Target, a UspA domain-containing protein from Mesorhizobium: MFRHILVPTDGSDQAQAAVVRAIEIAKEISAQITVLTVSEPFYASIVEPMRVTDTAEIHDRQAEVNAATVLGRAKVAASAANVNCSTIHLQHDSVYRAIIETADQRGCDLIVMTWPRRHTMLSHWHESKTVRVLKYCTVPVLVL

Starting antibody Fv: VH: DVQLQESGPGLVKPSQSLSLTCTVTGYSITSGYFWNWIRQFPGNELEWMGYISYRGYTNYNPSLKSRISITRDTSKNQFFLQLNPVTTEDTATYYCAREDSGELYLDYWGQGTLVTVSA VL: DIKMTQSPSLMSASPGEKVTMTCSASSSVDFVYWYQQKPRSSPKPWIYLTSFLYSGVPARFSGSGSGTSYSLTISSMEAEDAATYYCQQLQSVILTFGAGTKLEIK

Backbone model:
Amino acid sequence: MFRHILVPTDGSDQAQAAVVRAIEIAKEISAQITVLTVSEPFYASIVEPMRVTDTAEIHDRQAEVNAATVLGRAKVAASAANVNCSTIHLQHDSVYRAIIETADQRGCDLIVMTWPRRHTMLSHWHESKTVRVLKYCTVPVLVL
Amino acid sequence: DVQLQESGPGLVKPSQSLSLTCTVTGYSITSGYFWNWIRQFPGNELEWMGYISYRGYTNYNPSLKSRISITRDTSKNQFFLQLNPVTTEDTATYYCAREDSGELYLDYWGQGTLVTVSA
Amino acid sequence: DIKMTQSPSLMSASPGEKVTMTCSASSSVDFVYWYQQKPRSSPKPWIYLTSFLYSGVPARFSGSGSGTSYSLTISSMEAEDAATYYCQQLQSVILTFGAGTKLEIK
């Protein structure tokens, strides 16, 4: 039986719906939940080296405020359902690695993610963070 | 435990510079969080003045931007407020406070230091 | 930027009364924070993310609201609750406080 669910979120409506569904699952099976949001660090040396100081400050603060909002919504939803919820904000240059590493470090035994809707394109794949997690994760993944 | 303590002159003359120090114990100011200055006027209104982040970046209240500077000395685990020039309207109790990086509330405050700006 | 308006500026309550004070934002915010300040003391965190009590805050306190309208409620007034309460919001890089509600015991 799963005991600790990891739910990555980017704050989108689709991701929030997955958080709500994961909370419902956690309540039913008496599991705890960790909600993770990942921000990419500002990497001015690759993109815009001449604007490093001002742009890095704005990026870091906006990332903290956005994360607090996203994770706060998850905490409110979990509290309303009486589900034990921890929240994590990480700055990481690879979202899928952050997800996998967090699952391992926190002892999560299930990852709950969303699958973006696909148009019918038989031979074309856009690799997403969900696909990369499925490729490299050793923990079961529930895709909603 | 984390403690913050303000220090500096309690009396400053108009048109001069106000300089305050916040000394932090129990946590390194380079390890995390946002390190804020907040003042409270004699009518009890609170005004956020600005912060210096654990990375050394600053952000200021736009109303003060031309007059304020926040700096730090990481070897002493201190951060500083400079407001220049001051007027009698800058008379207030000045607080330093730590802002939590996850949920962004101001969790630890210093005791406050009254600064009077008078001729 | 966003202006926070607290109402009333001053109120009194007898022991046991329910107390509600409000905080209005000039435009929508996601959360508000509340601080309690007693005379000769610095503000203390009281409620965060609109509705979560900071550690050590008595359960008789609660916070609620969304959008532009928020409130702090004390279910049963006690003498130790007499204080000034400030709401605060964060928009991007700027913190803004309300002017405070002073709560006195009758």

The site was a mostly helical stretch from Glu57 to Ser79. The heavy chain mainly faced its charged end, around Arg61 and Glu64, while the light chain covered Thr69 through Ser79. Numbering is sequential along each chain, and residues without a heavy or light label belong to the target. All structures and binding effects here were computed, not measured.

## Candidate 1

Light F52M replaced a CDR-L2 phenylalanine lying against Lys75, Val76 and Ser79. Predicted affinity was much higher, making this the current lead. Light Met52 kept those neighbors, and light Leu49 gained contact with Lys75. A flexible side chain may fit this helix surface better than a rigid ring.

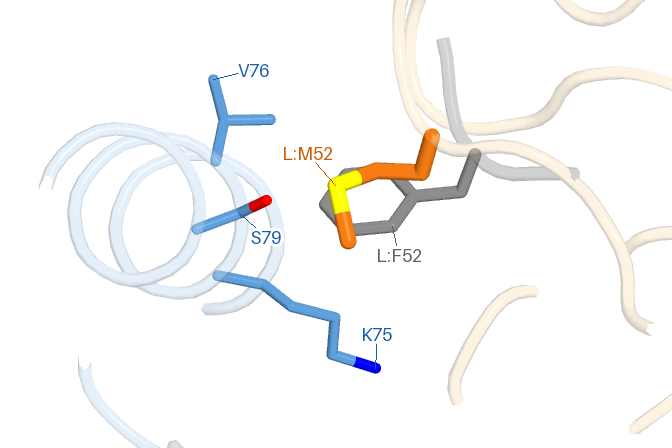
Light F52M beside Lys75, Val76 and Ser79, with the old side chain gray, the new one orange and the target blue. In every panel, a dashed line is a polar contact in that particular model; the text follows the consensus of the predictions, so the two can differ.

## Candidate 2

Heavy F34Y (CDR-H1) came with light L90R (CDR-L3). The phenylalanine had touched Glu64, and the leucine had grazed Val65 and Ala68. The pair was predicted to stabilize the complex and was carried forward. Heavy Tyr34 rested against Arg61 and Glu64 and hydrogen-bonded to the latter. That bond may have outweighed placing light Arg90 near the like-charged Arg61, though neither change was tested alone.

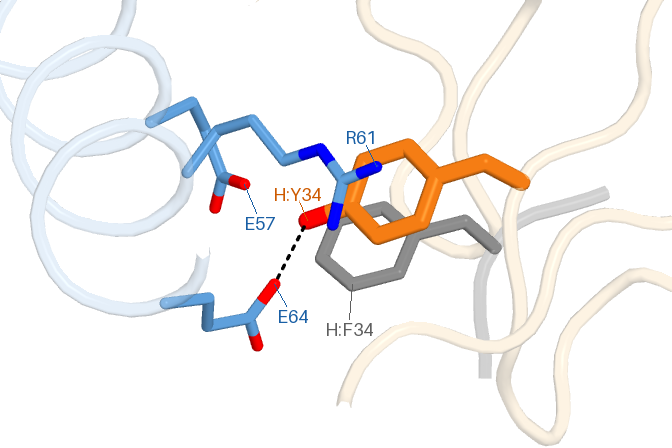
Heavy F34Y with Glu57, Arg61 and Glu64.

## Candidate 3

Heavy E99W altered a CDR-H3 glutamate that formed a salt bridge with Arg61. This was expected to hurt and was dropped. The tryptophan found no lasting partner, and heavy Leu104 lost Val65. Heavy Tyr51 gained a hydrogen bond to Arg61, apparently a poor substitute for the charge pair.

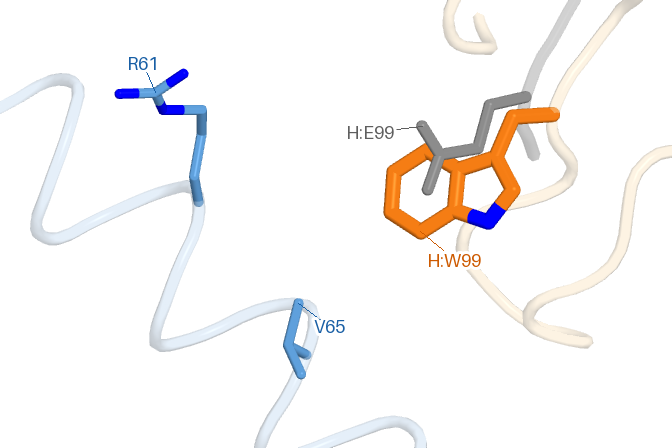
Heavy E99W with Arg61 and Val65.

## Candidate 4

This combined heavy S53M and R55F in CDR-H2 with heavy E103D in CDR-H3. The serine had brushed Glu57, the arginine had paired with Glu57, and the glutamate with Lys75. The result was expected to be a far weaker binder, so the current lead stayed.

Heavy Met53 lay against Arg61, heavy Phe55 touched Glu57 without pairing charges, and heavy Asp103 still bridged to Lys75. Heavy Glu99 also lost its bridge to Arg61, and heavy Leu104 lost Val65. The missing charge pairs probably contributed.

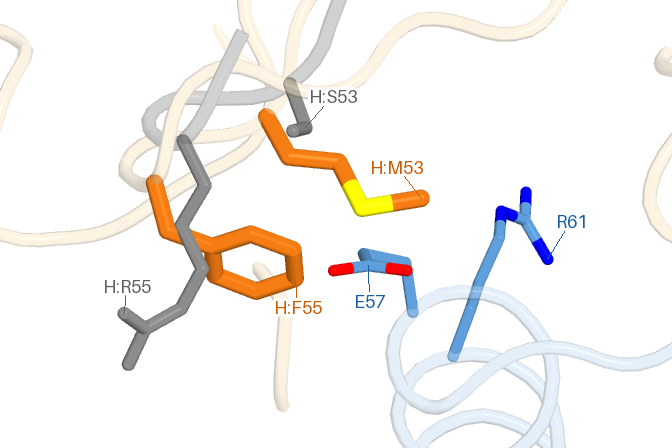
Heavy R55F and S53M with Glu57 and Arg61.

## Candidate 5

Heavy Y34F removed the hydroxyl bonded to Glu64, while heavy L104N replaced a CDR-H3 leucine covering Val65 and Ala68. Predicted affinity fell sharply, and both were discarded. Heavy Phe34 retained only nonpolar contact with Glu64, and heavy Asn104 reached only Ala68. An amide likely suits that hydrophobic patch poorly, but the lost hydrogen bond could share the blame.

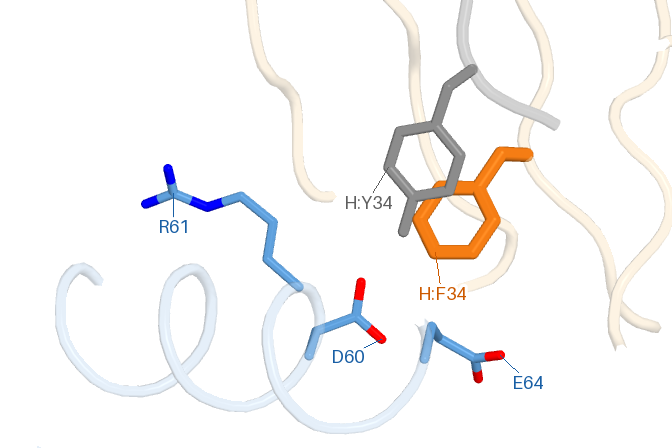
Heavy Y34F with Asp60, Arg61 and Glu64.

## Candidate 6

Heavy E99Y put another aromatic in place of Arg61's salt-bridge partner. It was predicted to destabilize the complex and was not kept. The binder shifted, with heavy Tyr99 settling against Glu64 and heavy Tyr34 losing its hydrogen bond. New CDR-H2 contacts with Ala56, Asp60 and Gln91 apparently could not make up for the lost acid.

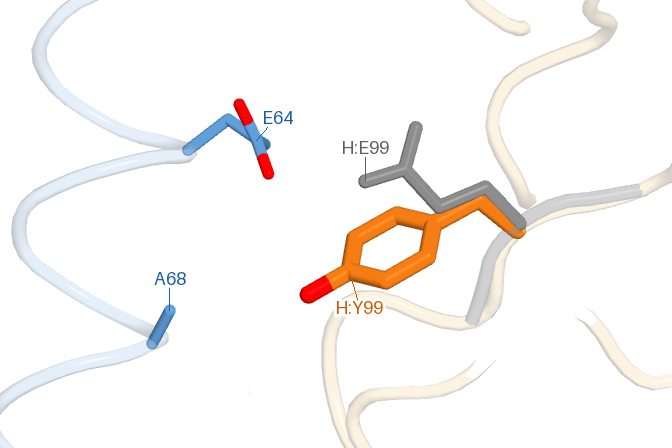
Heavy E99Y with Glu64 and Ala68, the old binder overlaid on the new pose.

## Candidate 7

Heavy Y51H (CDR-H2), heavy S101K (CDR-H3) and light S51Y (CDR-L2) came together. Heavy Tyr51 had skimmed Arg61, heavy Ser101 had a backbone hydrogen bond to it, and light Ser51 had hardly reached Val76. The set was expected to help and became the current lead.

Heavy Lys101 kept the backbone bond and added a salt bridge to Glu64. Light Tyr51 settled onto Val76, light Val93 picked up Gln62, and heavy His51 remained peripheral. The added charge pair and hydrophobic cover are both plausible explanations.

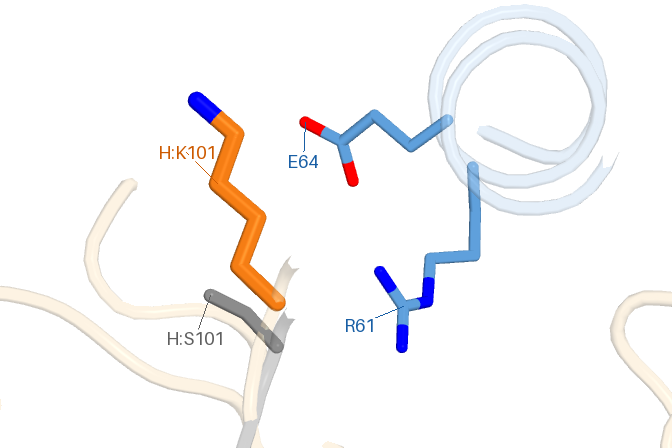
Heavy S101K with Arg61 and Glu64.

## Candidate 8

Heavy Y57V shrank a CDR-H2 residue resting on Glu57. Predicted affinity was essentially unchanged, and the current lead kept tyrosine. Valine made the same contact, suggesting that the ring was dispensable.

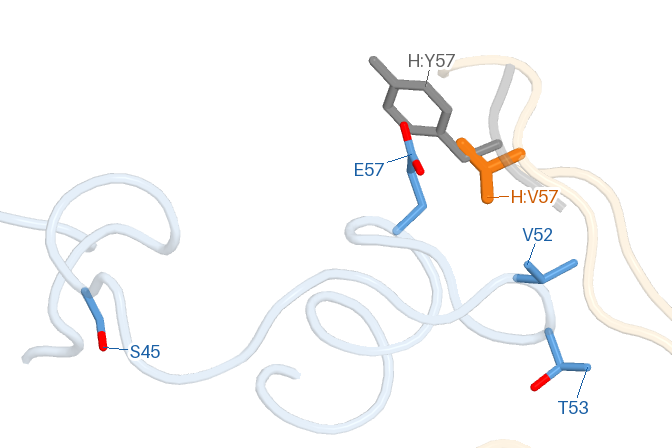
Heavy Y57V with Ser45, Val52, Thr53 and Glu57.

## Candidate 9

Heavy R55T and G102R accompanied light V93I. The arginine had been bridging to Asp60, the CDR-H3 glycine grazing Ala68, and the CDR-L3 valine touching Arg61 and Gln62. This candidate was expected to be a weaker binder and was set aside. Heavy Thr55 had no steady partner, heavy Arg102 only brushed the target, and light Ile93 traded Gln62 for Ile58. The lost salt bridge is a likely, though unisolated, cause.

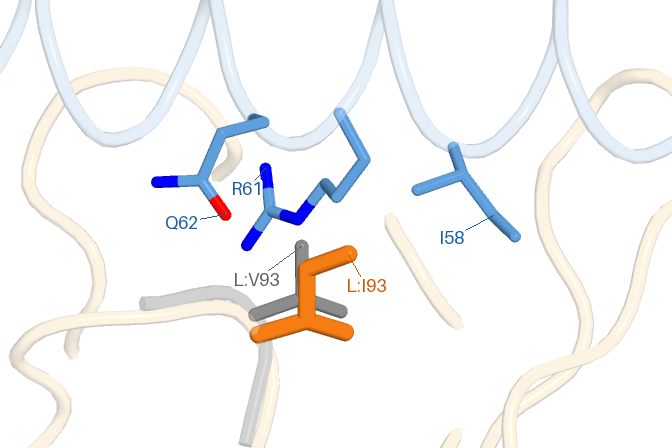
Light V93I with Ile58, Arg61 and Gln62.

## Candidate 10

Heavy Y34F was joined by light D30N (CDR-L1) and Y51S. The original residues had, respectively, hydrogen-bonded to Glu64, touched Thr69 and covered Val76. Predicted affinity was lower, leaving the current lead in place. Light Asn30 still met Thr69, but the Glu64 bond vanished and light Ser51 scarcely reached Val76. Either loss could have mattered.

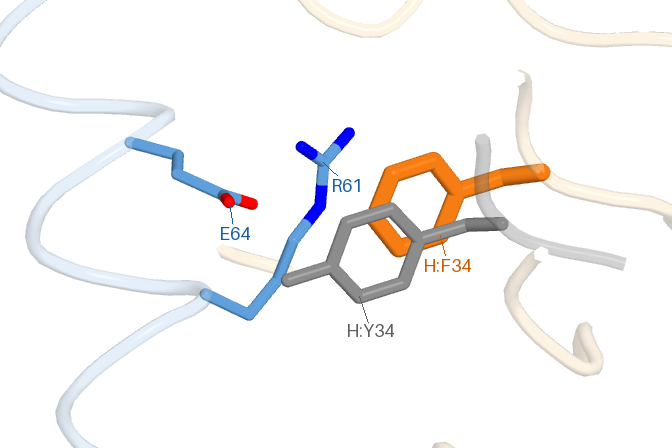
Heavy Y34F with Arg61 and Glu64.

## Candidate 11

Heavy Y57K, heavy E99N and light Y51W changed residues contacting Glu57, Arg61 and Val76, respectively. Together they were predicted to destabilize the complex greatly, and none was retained. The binder moved, heavy Lys57 and Asn99 held no stable contacts, and light Trp51 merely grazed Glu64. Heavy Lys101 lost its salt bridge too. Removing heavy Glu99 again looks costly, although the other changes may have added to the disruption.

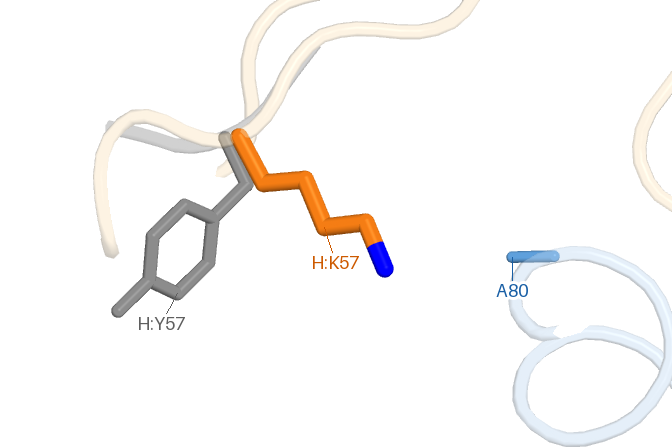
Heavy Y57K with Ala80, the old binder overlaid on the new pose.

## Candidate 12

Heavy Y34F and light M52F restored two starting residues, replacing the tyrosine bonded to Glu64 and the methionine on Val76 and Ser79. The reversal was expected to hurt and was rejected. The hydrogen bond disappeared, and light Phe52 touched Lys75 while light Leu49 lost it. This mirrored candidate 1, consistent with methionine leaving the leucine room to pack.

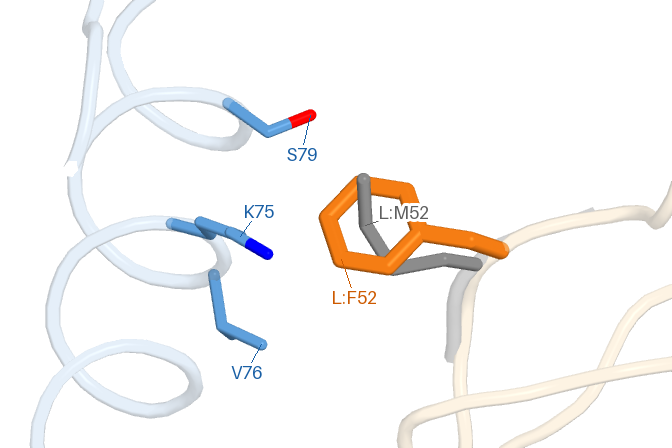
Light M52F with Lys75, Val76 and Ser79.

## Candidate 13

Light L49S replaced the CDR-L2 leucine spanning Gly72, Lys75 and Val76. Predicted affinity dropped, so leucine stayed. Serine made only glancing contact with Val76. Since Gly72 has no side chain, the binder probably has to supply the bulk here.

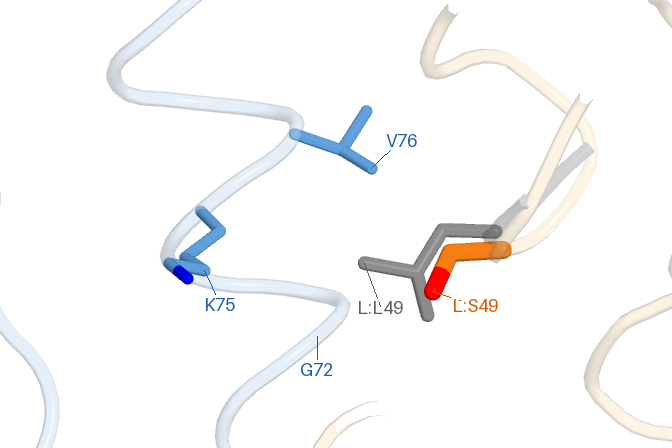
Light L49S with Gly72, Lys75 and Val76.

## Candidate 14

Light Y51I changed the residue covering Val76, and light S92Q changed a CDR-L3 serine at the fringe of Gln62 and Val65. The pair was expected to make little difference and was not adopted. Light Ile51 still covered Val76 and light Gln92 stayed marginal, suggesting that an aliphatic side chain can serve at light 51.

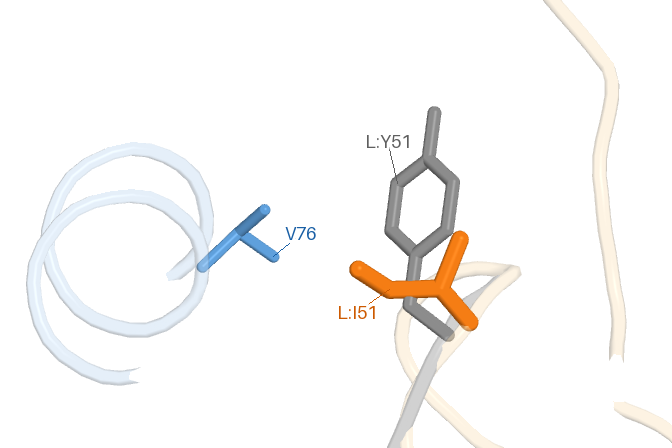
Light Y51I with Val76.

## What the predictions favor

Candidate 7 was the best overall, with a confidently modelled interface and much higher predicted affinity than the start. It carried heavy F34Y, Y51H and S101K, plus light S51Y, F52M and L90R.

Final sequence: VH: DVQLQESGPGLVKPSQSLSLTCTVTGYSITSGYYWNWIRQFPGNELEWMGHISYRGYTNYNPSLKSRISITRDTSKNQFFLQLNPVTTEDTATYYCAREDKGELYLDYWGQGTLVTVSA VL: DIKMTQSPSLMSASPGEKVTMTCSASSSVDFVYWYQQKPRSSPKPWIYLTYMLYSGVPARFSGSGSGTSYSLTISSMEAEDAATYYCQQRQSVILTFGAGTKLEIK

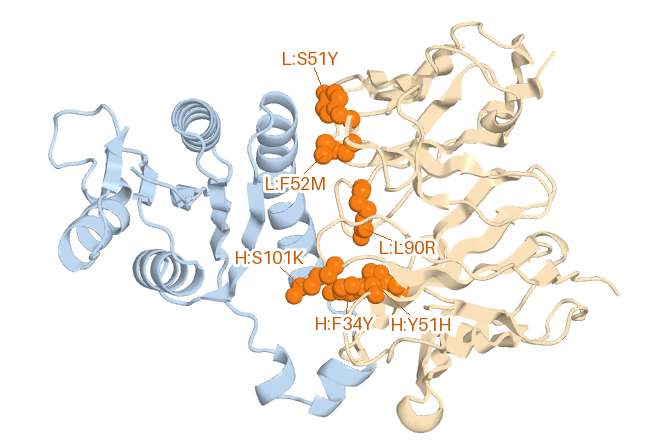
The final complex, with the target pale blue, the binder pale orange and changed side chains as orange spheres.

At the charged end, the predictions favored complementary partners, most clearly heavy Glu99 for Arg61. Heavy Tyr34 and Lys101 for Glu64, and heavy Arg55 for Asp60 or Glu57, had support only from combined changes. Heavy Glu103 paired with Lys75 farther along.

Along the helix, they favored hydrophobic cover: heavy Leu104 on Val65 and Ala68, light Leu49 over Gly72, flexible light Met52 by Val76, and tyrosine or isoleucine at light 51. Light Phe31 covered Thr69, Gly72 and Arg73 but was never varied. Heavy 57 tolerated a smaller residue.

They argued against removing the acid at heavy 99, restoring phenylalanine at light 52, or swapping the helix-facing leucines for small polar residues.